# Side-chain replacements in a nanobody designed against a DUF1876 protein

The target, a DUF1876 domain-containing protein from Actinomycetes: MASAKQWRVDVRIDEHGATTRAEASLSGEGIDEDVRGVGHARCNPHDENVPRIGDELAASRALSDLSHALLDATIHDIENVTHEPSHLRA

The starting binder, a nanobody (VHH) of 118 residues: EVQLVESGGGLVQPGGSLRLSCAASGFTFKYSLMSWVRQAPGKGLEWIGRITSRGRTAYNPSLQSLVTISRDNSKNTLYLQMNSLRAEDTATYYCARSSPLTGTPQYWGQGTTVTVSS

Backbone model:
Amino acid sequence: MASAKQWRVDVRIDEHGATTRAEASLSGEGIDEDVRGVGHARCNPHDENVPRIGDELAASRALSDLSHALLDATIHDIENVTHEPSHLRA
Amino acid sequence: EVQLVESGGGLVQPGGSLRLSCAASGFTFKYSLMSWVRQAPGKGLEWIGRITSRGRTAYNPSLQSLVTISRDNSKNTLYLQMNSLRAEDTATYYCARSSPLTGTPQYWGQGTTVTVSS
């Protein structure tokens, strides 16, 4: 039998004036914790507010933060096998 | 090997406060998901809450007004602050290293006993 897993990342973007917040949430088989990354973007008060740039930057930062949360899980699982602190770093 | 050593338990009067500590070694603490669990005499395990590597907490809703979980990654130490203690909070308190993806506790300390009594 073929073995395949599907995980989903949902990115929610909330714009509040010159500030944008994004959350990237991981879900799928084997994910029971609230695994997410958060990113923010702020328009310079002296610059024109361009909402799409804030969205893109906040989402990018949220996805990066989520990536590090997955690395935490990788380190945890490696250390369960080796029983020693891991030297794996992002 | 993973070692978790709880401390700070003891006798406290109702309404009092207590801070428990958990000294961690044998794994990369700063990347870990850490949990607190307690067991009252003759009862099952009760999940208290957990804290992610970046400090985001989640609590048992029935306890969240009484407890605060924190961590100091520079000292490899997990903390549980308990306030307004009641007799029903008498239990052995355990820290655990849990899976960041499932939340399942996989390594446990020996526990520290808290007794709330007049």
């Amino acid at each position: 039998m073929a073995s395949a897993k599907q995980w989903r990342v949902d990115v929610r973007i909330d714009e509040h004036g010159a500030t944008t917040r994004a959350e990237a949430s991981l879900s799928g088989e084997g994910i029971d914790e609230d695994v997410r990354g958060v990113g923010h973007a702020r328009c310079n008060p002296h610059d024109e507010n361009v909402p799409r740039i804030g969205d893109e930057l906040a989402a990018s930062r949220a996805l990066s933060d989520l990536s590090h949360a997955l690395l935490d899980a990788t380190i945890h699982d490696i250390e369960n096998v080796t029983h020693e602190p891991s030297h794996l770093r992002a | 090997e993973v070692q978790l050593v709880e401390s700070g338990g003891g006798l406290v009067q109702p309404g009092g406060s207590l801070r428990l500590s958990c000294a961690a070694s044998g794994f990369t603490f700063k990347y870990s998901l850490m949990s607190w669990v307690r067991q009252a005499p003759g009862k099952g395990l009760e999940w208290i809450g957990r804290i992610t590597s970046r400090g985001r907490t989640a609590y048992n809703p029935s306890l969240q007004s009484l407890v605060t979980i924190s961590r100091d990654n520079s000292k490899n130490t997990l903390y549980l602050q308990m306030n307004s203690l009641r007799a029903e909070d008498t239990a052995t308190y355990y820290c655990a290293r849990s899976s960041p993806l499932t939340g399942t506790p996989q390594y446990w300390g020996q526990g520290t006993t808290v007794t709330v009594s007049s």

Residues are numbered sequentially along each chain, so the nanobody's numbers do not follow an antibody scheme. All structures and binding effects here were computed, not measured, and may be mistaken.

The site had two main parts. One was a target helix presenting Asp65, Asp72, Ala73, Ile75, His76, Asp77, Glu79 and Asn80. The other was a neighboring loop and strand, from Gly30 to Val38, where the acidic Asp32, Glu33 and Asp34 lay among hydrophobic residues and the basic Arg36. The nanobody met this largely acidic surface with all three of its binding loops, CDR1, CDR2 and CDR3.

Each round made one replacement in the reference, meaning the best nanobody so far, and compared the variant with it.

Round 1. R56Q replaced a CDR2 arginine that lay against the target's Arg36, positive charge beside positive charge. The variant ranked far lower than the starting design. It could not be placed reliably on the target, so its contacts offered no explanation. Whatever repulsion glutamine relieved was apparently outweighed, perhaps because a positive charge was useful near so acidic a site.

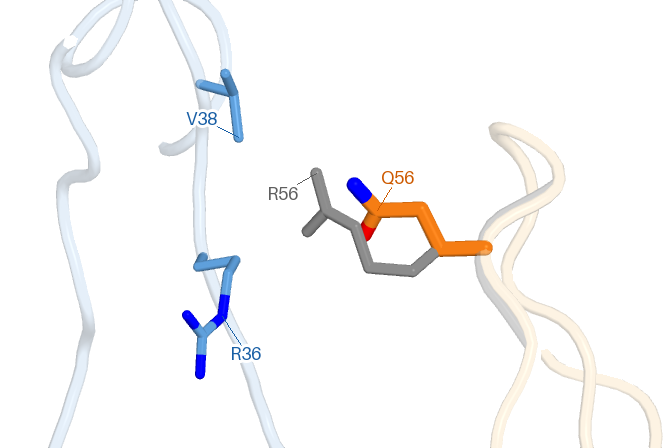
R56Q overlaid on the reference pose, with the old side chain in gray, the new one in orange, and target residues Arg36 and Val38 in blue. Here and below, any dashes link polar atoms that lie close in one sampled model; only those that persist from model to model count as bonds in the text.

Round 2. Thr102 in CDR3 only grazed the target's Gly30, Asp32 and Glu33, and T102Y put a large aromatic ring in its place. This was computed to be strongly unfavorable. No dependable binding geometry emerged, and one possible reason is that tyrosine needed more room than the target loop allowed.

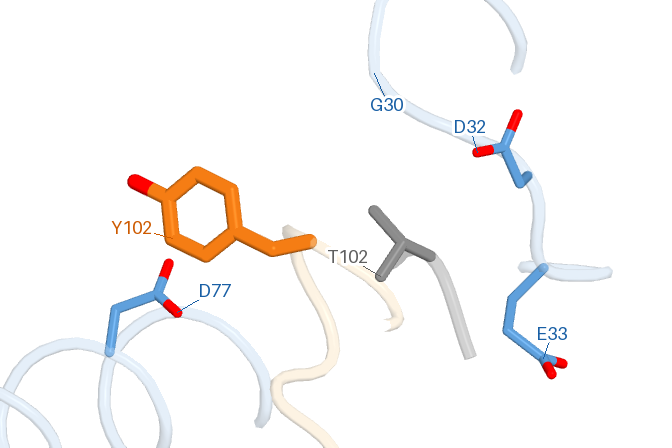
T102Y laid onto the reference pose, near target residues Gly30, Asp32, Glu33 and Asp77.

Round 3. S99Q lengthened a CDR3 serine that had only faint contact with Glu33 and His76 of the target. It scored below the reference, and its position on the target was uncertain. A flexible amide may have found no partner that could hold it in place.

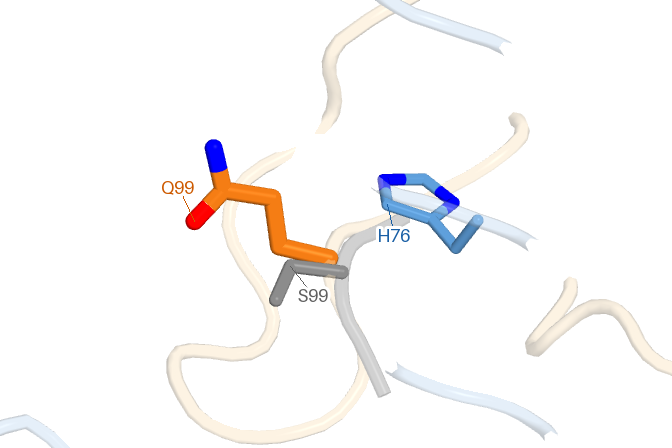
S99Q superimposed on the reference pose, beside the target's His76.

Round 4. Next door in CDR3, Ser98 brushed the target's His76, and S98T added a single methyl group to it. The design ranked much lower, with no trustworthy model of the complex. So little contact could not account for so large a drop. Threonine branches close to the backbone and may have disturbed the shape of the loop.

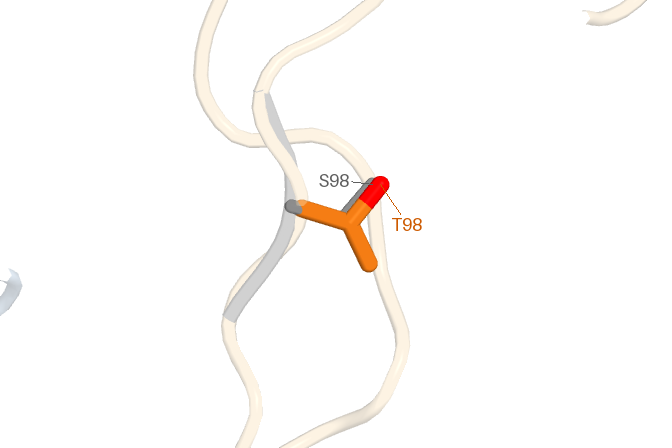
S98T on the reference pose, with no target residue near enough to be drawn.

Round 5. Y31G removed the side chain of a CDR1 tyrosine that rested on Asp72 and Ile75 of the target helix. The result scored far below the reference and had no well-defined placement. Glycine probably left the hydrophobic Ile75 uncovered, and it may also have loosened CDR1.

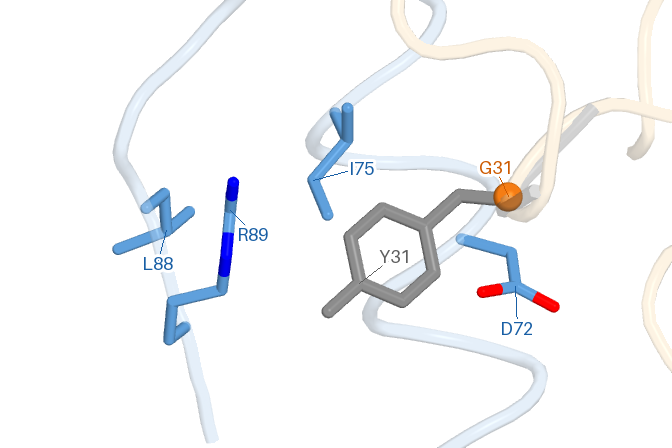
Y31G overlaid on the reference pose, with target residues Asp72, Ile75, Leu88 and Arg89.

Round 6. Arg54 in CDR2 lay against the target's Asp65 and formed a salt bridge with it, a close pairing of opposite charges. Its replacement by histidine, R54H, was computed to be highly unfavorable. The modelled complex was too uncertain to read new contacts from. Histidine is shorter than arginine and mostly uncharged at neutral pH, so it was unlikely to sustain that pairing.

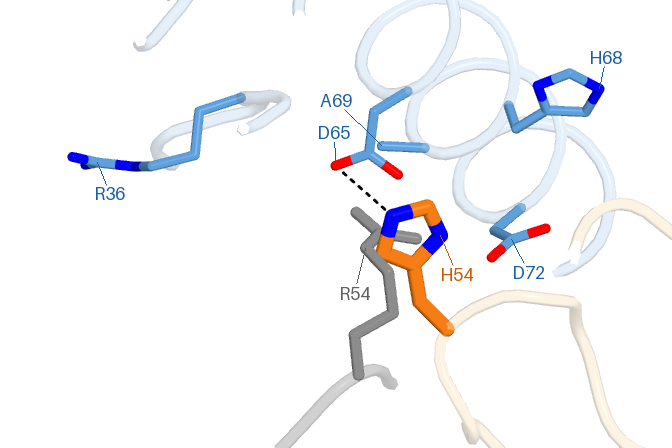
R54H among target residues Arg36, Asp65, His68, Ala69 and Asp72.

Round 7. F27L exchanged one hydrophobic residue for another in CDR1, where phenylalanine just reached the target's Glu79 and Pro85. The variant ranked lower, and no convincing binding arrangement was found. A phenylalanine here often supports the fold of CDR1 in antibodies, so the cost may have arisen within the nanobody.

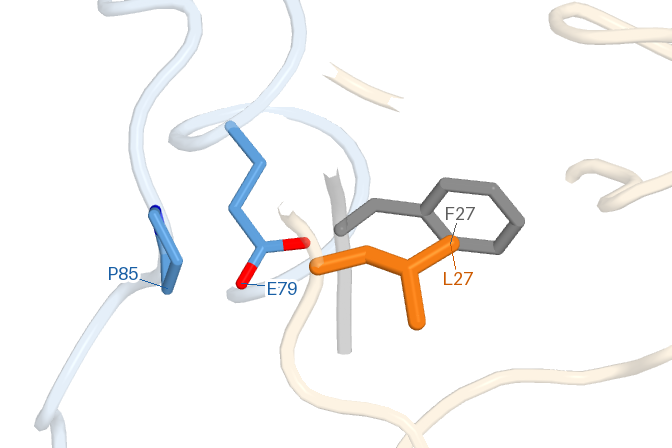
F27L beside Glu79 and Pro85 of the target.

Round 8. Gln106 in CDR3 made hydrogen bonds to the target's His76 and Asn80, and Q106D substituted a shorter, negatively charged side chain. It scored far below the reference, which was still the starting design. The variant's placement was unreliable. Aspartate may have fallen short of those partners while bringing an unwelcome charge toward an acidic helix.

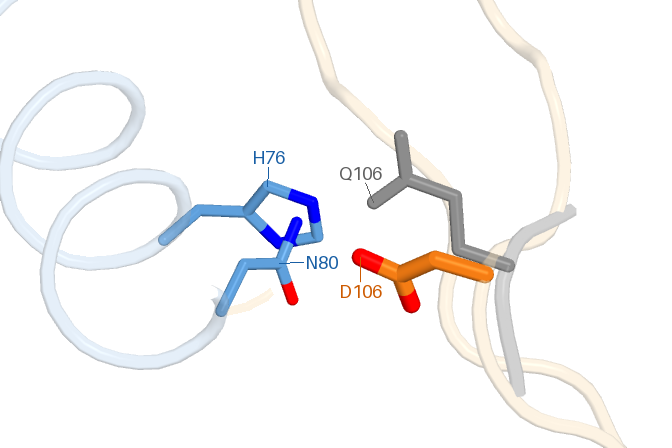
Q106D laid onto the reference pose, with target residues His76 and Asn80.

Round 9. T52R put a long, positive side chain into CDR2, at a threonine that had no consistent contact with the target. This design ranked higher and became the reference, so Arg52 was carried forward. The arginine formed a salt bridge with the target's Glu33, made a hydrogen bond to the backbone of Asp34 and lay against Val35. Its length probably closed a gap that threonine could not span, delivering a complementary charge to the acidic loop.

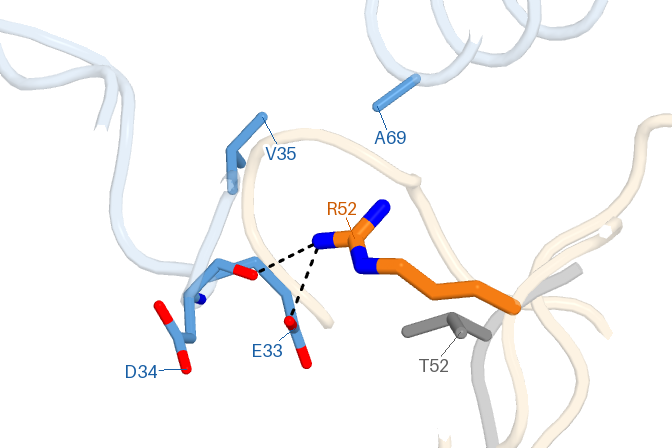
T52R with target residues Glu33, Asp34, Val35 and Ala69.

Round 10. Pro100 in CDR3 sat against Asp72, Ala73 and His76 on the target helix. Changing it to glutamine, P100Q, gave a design that ranked far lower and could not be positioned with confidence. Proline offers a compact nonpolar surface and restricts the backbone, and a flexible polar residue probably did neither job.

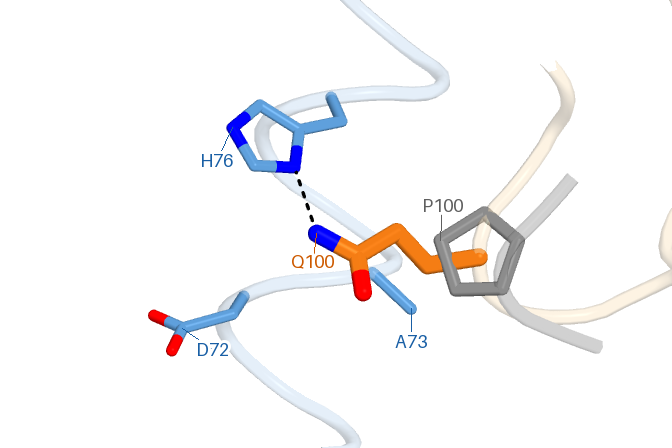
P100Q facing the target's Asp72, Ala73 and His76.

Round 11. R97Q neutralized a CDR3 arginine that leaned on the target's His76 and formed a salt bridge with Glu79. The replacement was computed to be unfavorable. Gln97 still touched His76, but the salt bridge was gone, as was a hydrogen bond from the binder's Tyr107 to the target's Asn80. The charge pair seemed to help hold this part of CDR3 against the helix.

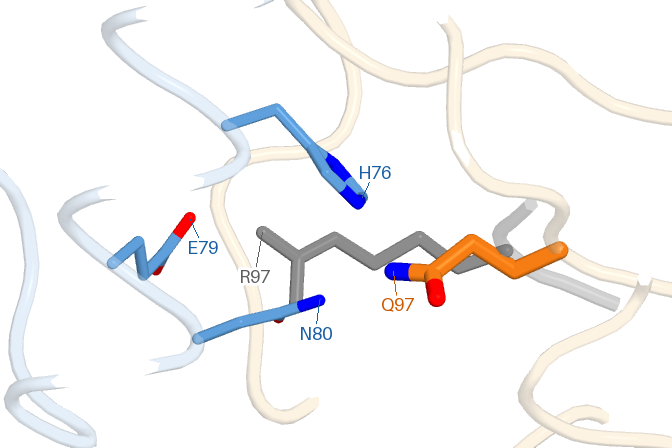
R97Q with His76, Glu79 and Asn80 of the target.

Round 12. P100G removed the proline ring that met the target's Asp72, Ala73 and His76, leaving no side chain. The variant scored far below the reference, without a dependable model of binding. Since both glycine and glutamine did poorly, excess size could not be the whole explanation, and the ring's fit or stiffness probably mattered.

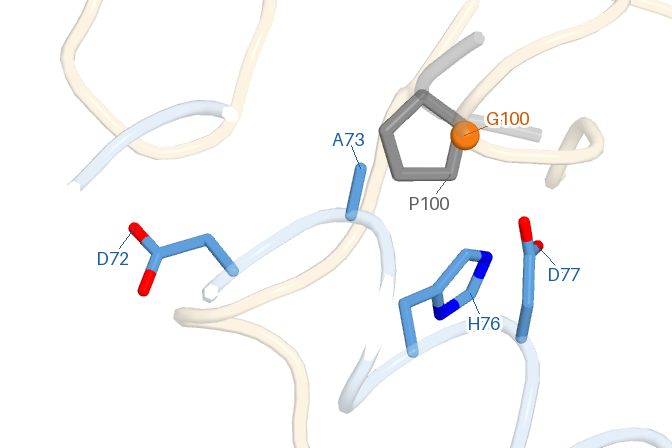
P100G near target residues Asp72, Ala73, His76 and Asp77.

Round 13. S99H placed a histidine in CDR3, where serine still only skimmed the target's Glu33 and His76. It ranked far higher, and the new reference carried both Arg52 and His99. The histidine settled against the target's His76 and Asp77 and made a hydrogen bond to Asp77. Elsewhere, binder Arg50 gained a hydrogen bond to the backbone of target Asp34, and binder Leu101 reached target Val35, although binder Gln106 lost its hydrogen bond to target Asn80. A flat, polar ring may have combined packing and hydrogen bonding better than glutamine did in round 3, though glutamine had been tried without Arg52.

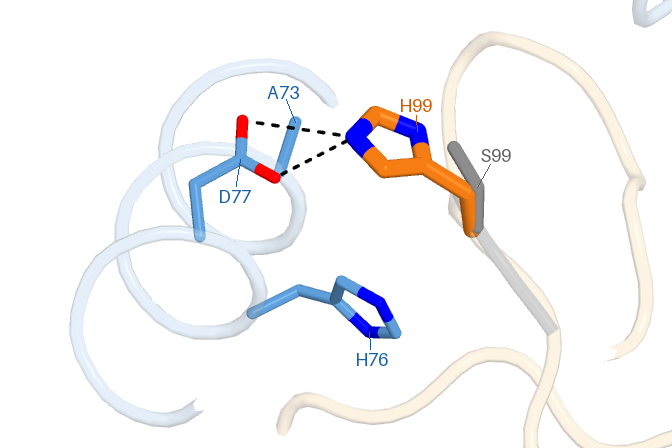
S99H beside target residues Ala73, His76 and Asp77.

Round 14. P100V offered the target's Asp72, Ala73 and His76 a nonpolar side chain similar in size to the proline that touched them. This was computed to be strongly unfavorable. Valine kept Asp72 and Ala73 but met Ala69 in place of His76. The binder's Arg52 shifted to a salt bridge with target Asp65 and hydrogen bonds to the backbones of Arg36 and Asp65. Meanwhile, the target's Glu33 lost its salt bridges to binder Arg50 and Arg52 and its contact with binder Leu33. Proline therefore seemed to influence how the whole nanobody sat, and the new contacts did not appear to repay the losses around Glu33.

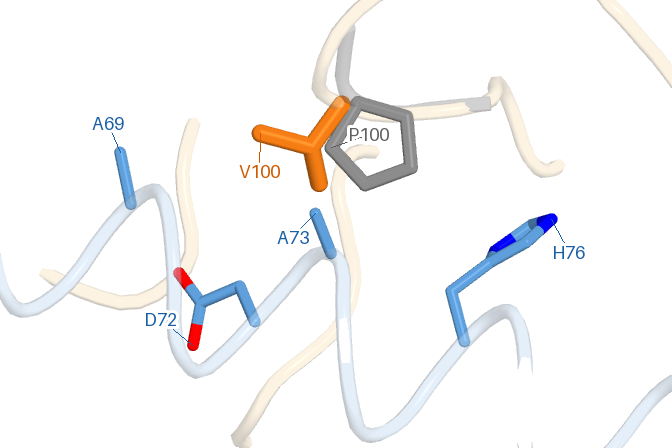
P100V with the target's Ala69, Asp72, Ala73 and His76.

Round 15. R54D reversed the charge of the CDR2 arginine, which in this reference paired with the target's Asp65 and rested on His68. The design scored below the reference. Asp54 made no lasting contact with the target. The binder's Arg56 left target Val38 and the Arg36 backbone for a salt bridge and a backbone hydrogen bond with Asp34, while binder Arg50 lost its own bond to that backbone. Binder Tyr31 also picked up contact with target Arg89. These rearrangements apparently could not make up for the missing charge pair.

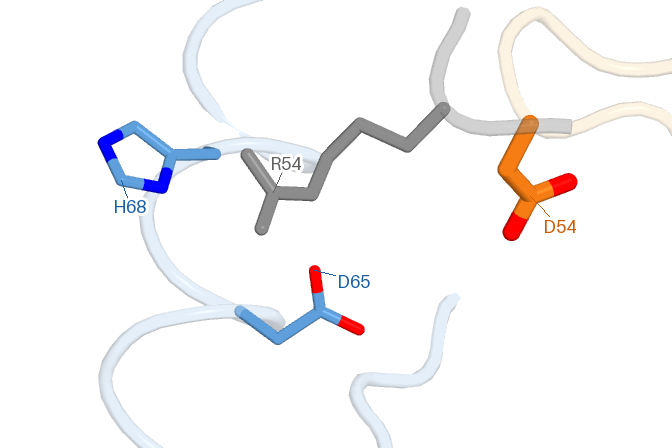
R54D near Asp65 and His68 of the target.

Round 16. With R54Y, an aromatic ring took the place of the same arginine and its contacts with target Asp65 and His68. The variant ranked much lower. Tyrosine made only glancing contact with the target's Arg36, Ala69 and Asp72. It probably added rigid bulk without finding either a surface to cover or a substitute for the salt bridge.

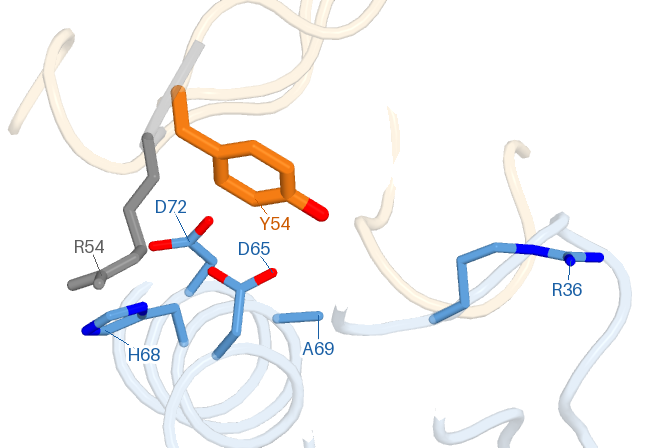
R54Y among target residues Arg36, Asp65, His68, Ala69 and Asp72.

Round 17. R54S traded the arginine that reached target Asp65 and His68 for a small, neutral serine. The change was computed to be unfavorable. Ser54 had no regular partner, and the binder's Arg56 came off target Val38 and lay close to the like-charged Arg36, although binder Tyr107 gained packing against target Asn80. Every replacement at position 54 had given up arginine's charge and reach, the likely shared cost. The two rings fell further behind their references than the two small residues did, perhaps because they were harder to accommodate.

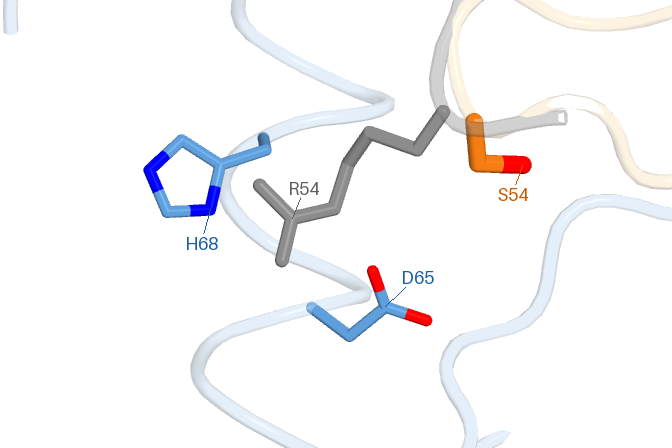
R54S with target residues Asp65 and His68.

Round 18. Y31R put an arginine in CDR1, where tyrosine lay against the target's Ile75. It ranked lower than the reference. Arg31 formed a salt bridge with target Asp72, made a hydrogen bond to the backbone of His68, and touched Leu71, Asp72 and Ile75. These attractive-looking contacts did not explain the result. Possibly a rigid ring covered Ile75 at less cost than a flexible, charged side chain that had to shed water.

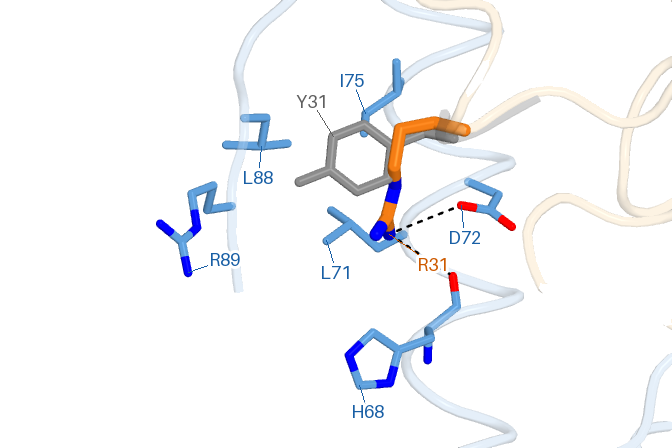
Y31R with target residues His68, Leu71, Asp72, Ile75, Leu88 and Arg89.

The best design overall came from round 13. It carried T52R and S99H, ranked far higher than the start, and had a confidently predicted interface.

Its sequence: EVQLVESGGGLVQPGGSLRLSCAASGFTFKYSLMSWVRQAPGKGLEWIGRIRSRGRTAYNPSLQSLVTISRDNSKNTLYLQMNSLRAEDTATYYCARSHPLTGTPQYWGQGTTVTVSS

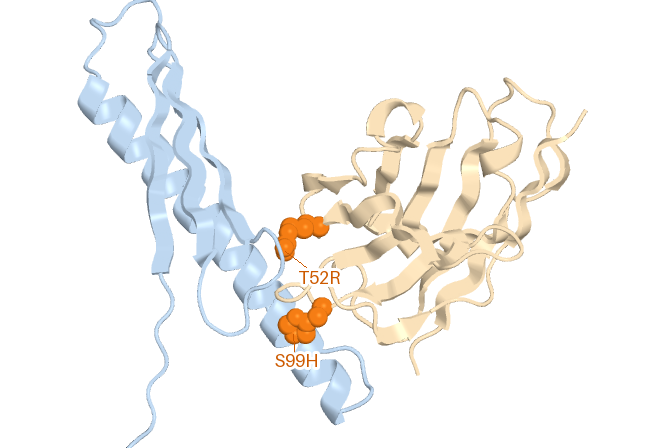
The whole final complex, with the target in pale blue, the binder in pale orange, and the side chains changed by T52R and S99H as orange spheres.

Against this target, the predictions favored long, positive side chains aimed at particular acids: the binder's Arg50 and Arg52 at the target's Glu33, Arg54 and Arg56 at Asp65, and Arg97 at Glu79. Along the target helix, they favored rings, with binder Tyr31 on Ile75, His99 on His76 and Asp77, and Pro100 over Asp72, Ala73 and His76. The binder's Gln106 supplied a neutral hydrogen-bonding partner for His76. Its Leu101 lay among the target's hydrophobic Trp7, Ile31, Val35, Leu70 and Ala73 and paired backbone to backbone with Asp32 and Glu33, though no round tested that position.

The predictions argued against removing the arginines at binder positions 54, 56 and 97, introducing aspartate at 54 or 106, or giving up Pro100. They also advised care with the binder's Phe27, Ser98 and Thr102, where light contact did not mean freedom to change. Even on this acidic surface, extra positive charge was favored only in a suitable place: arginine ranked higher when it replaced an unengaged threonine at position 52, and lower when it displaced the tyrosine ring at position 31.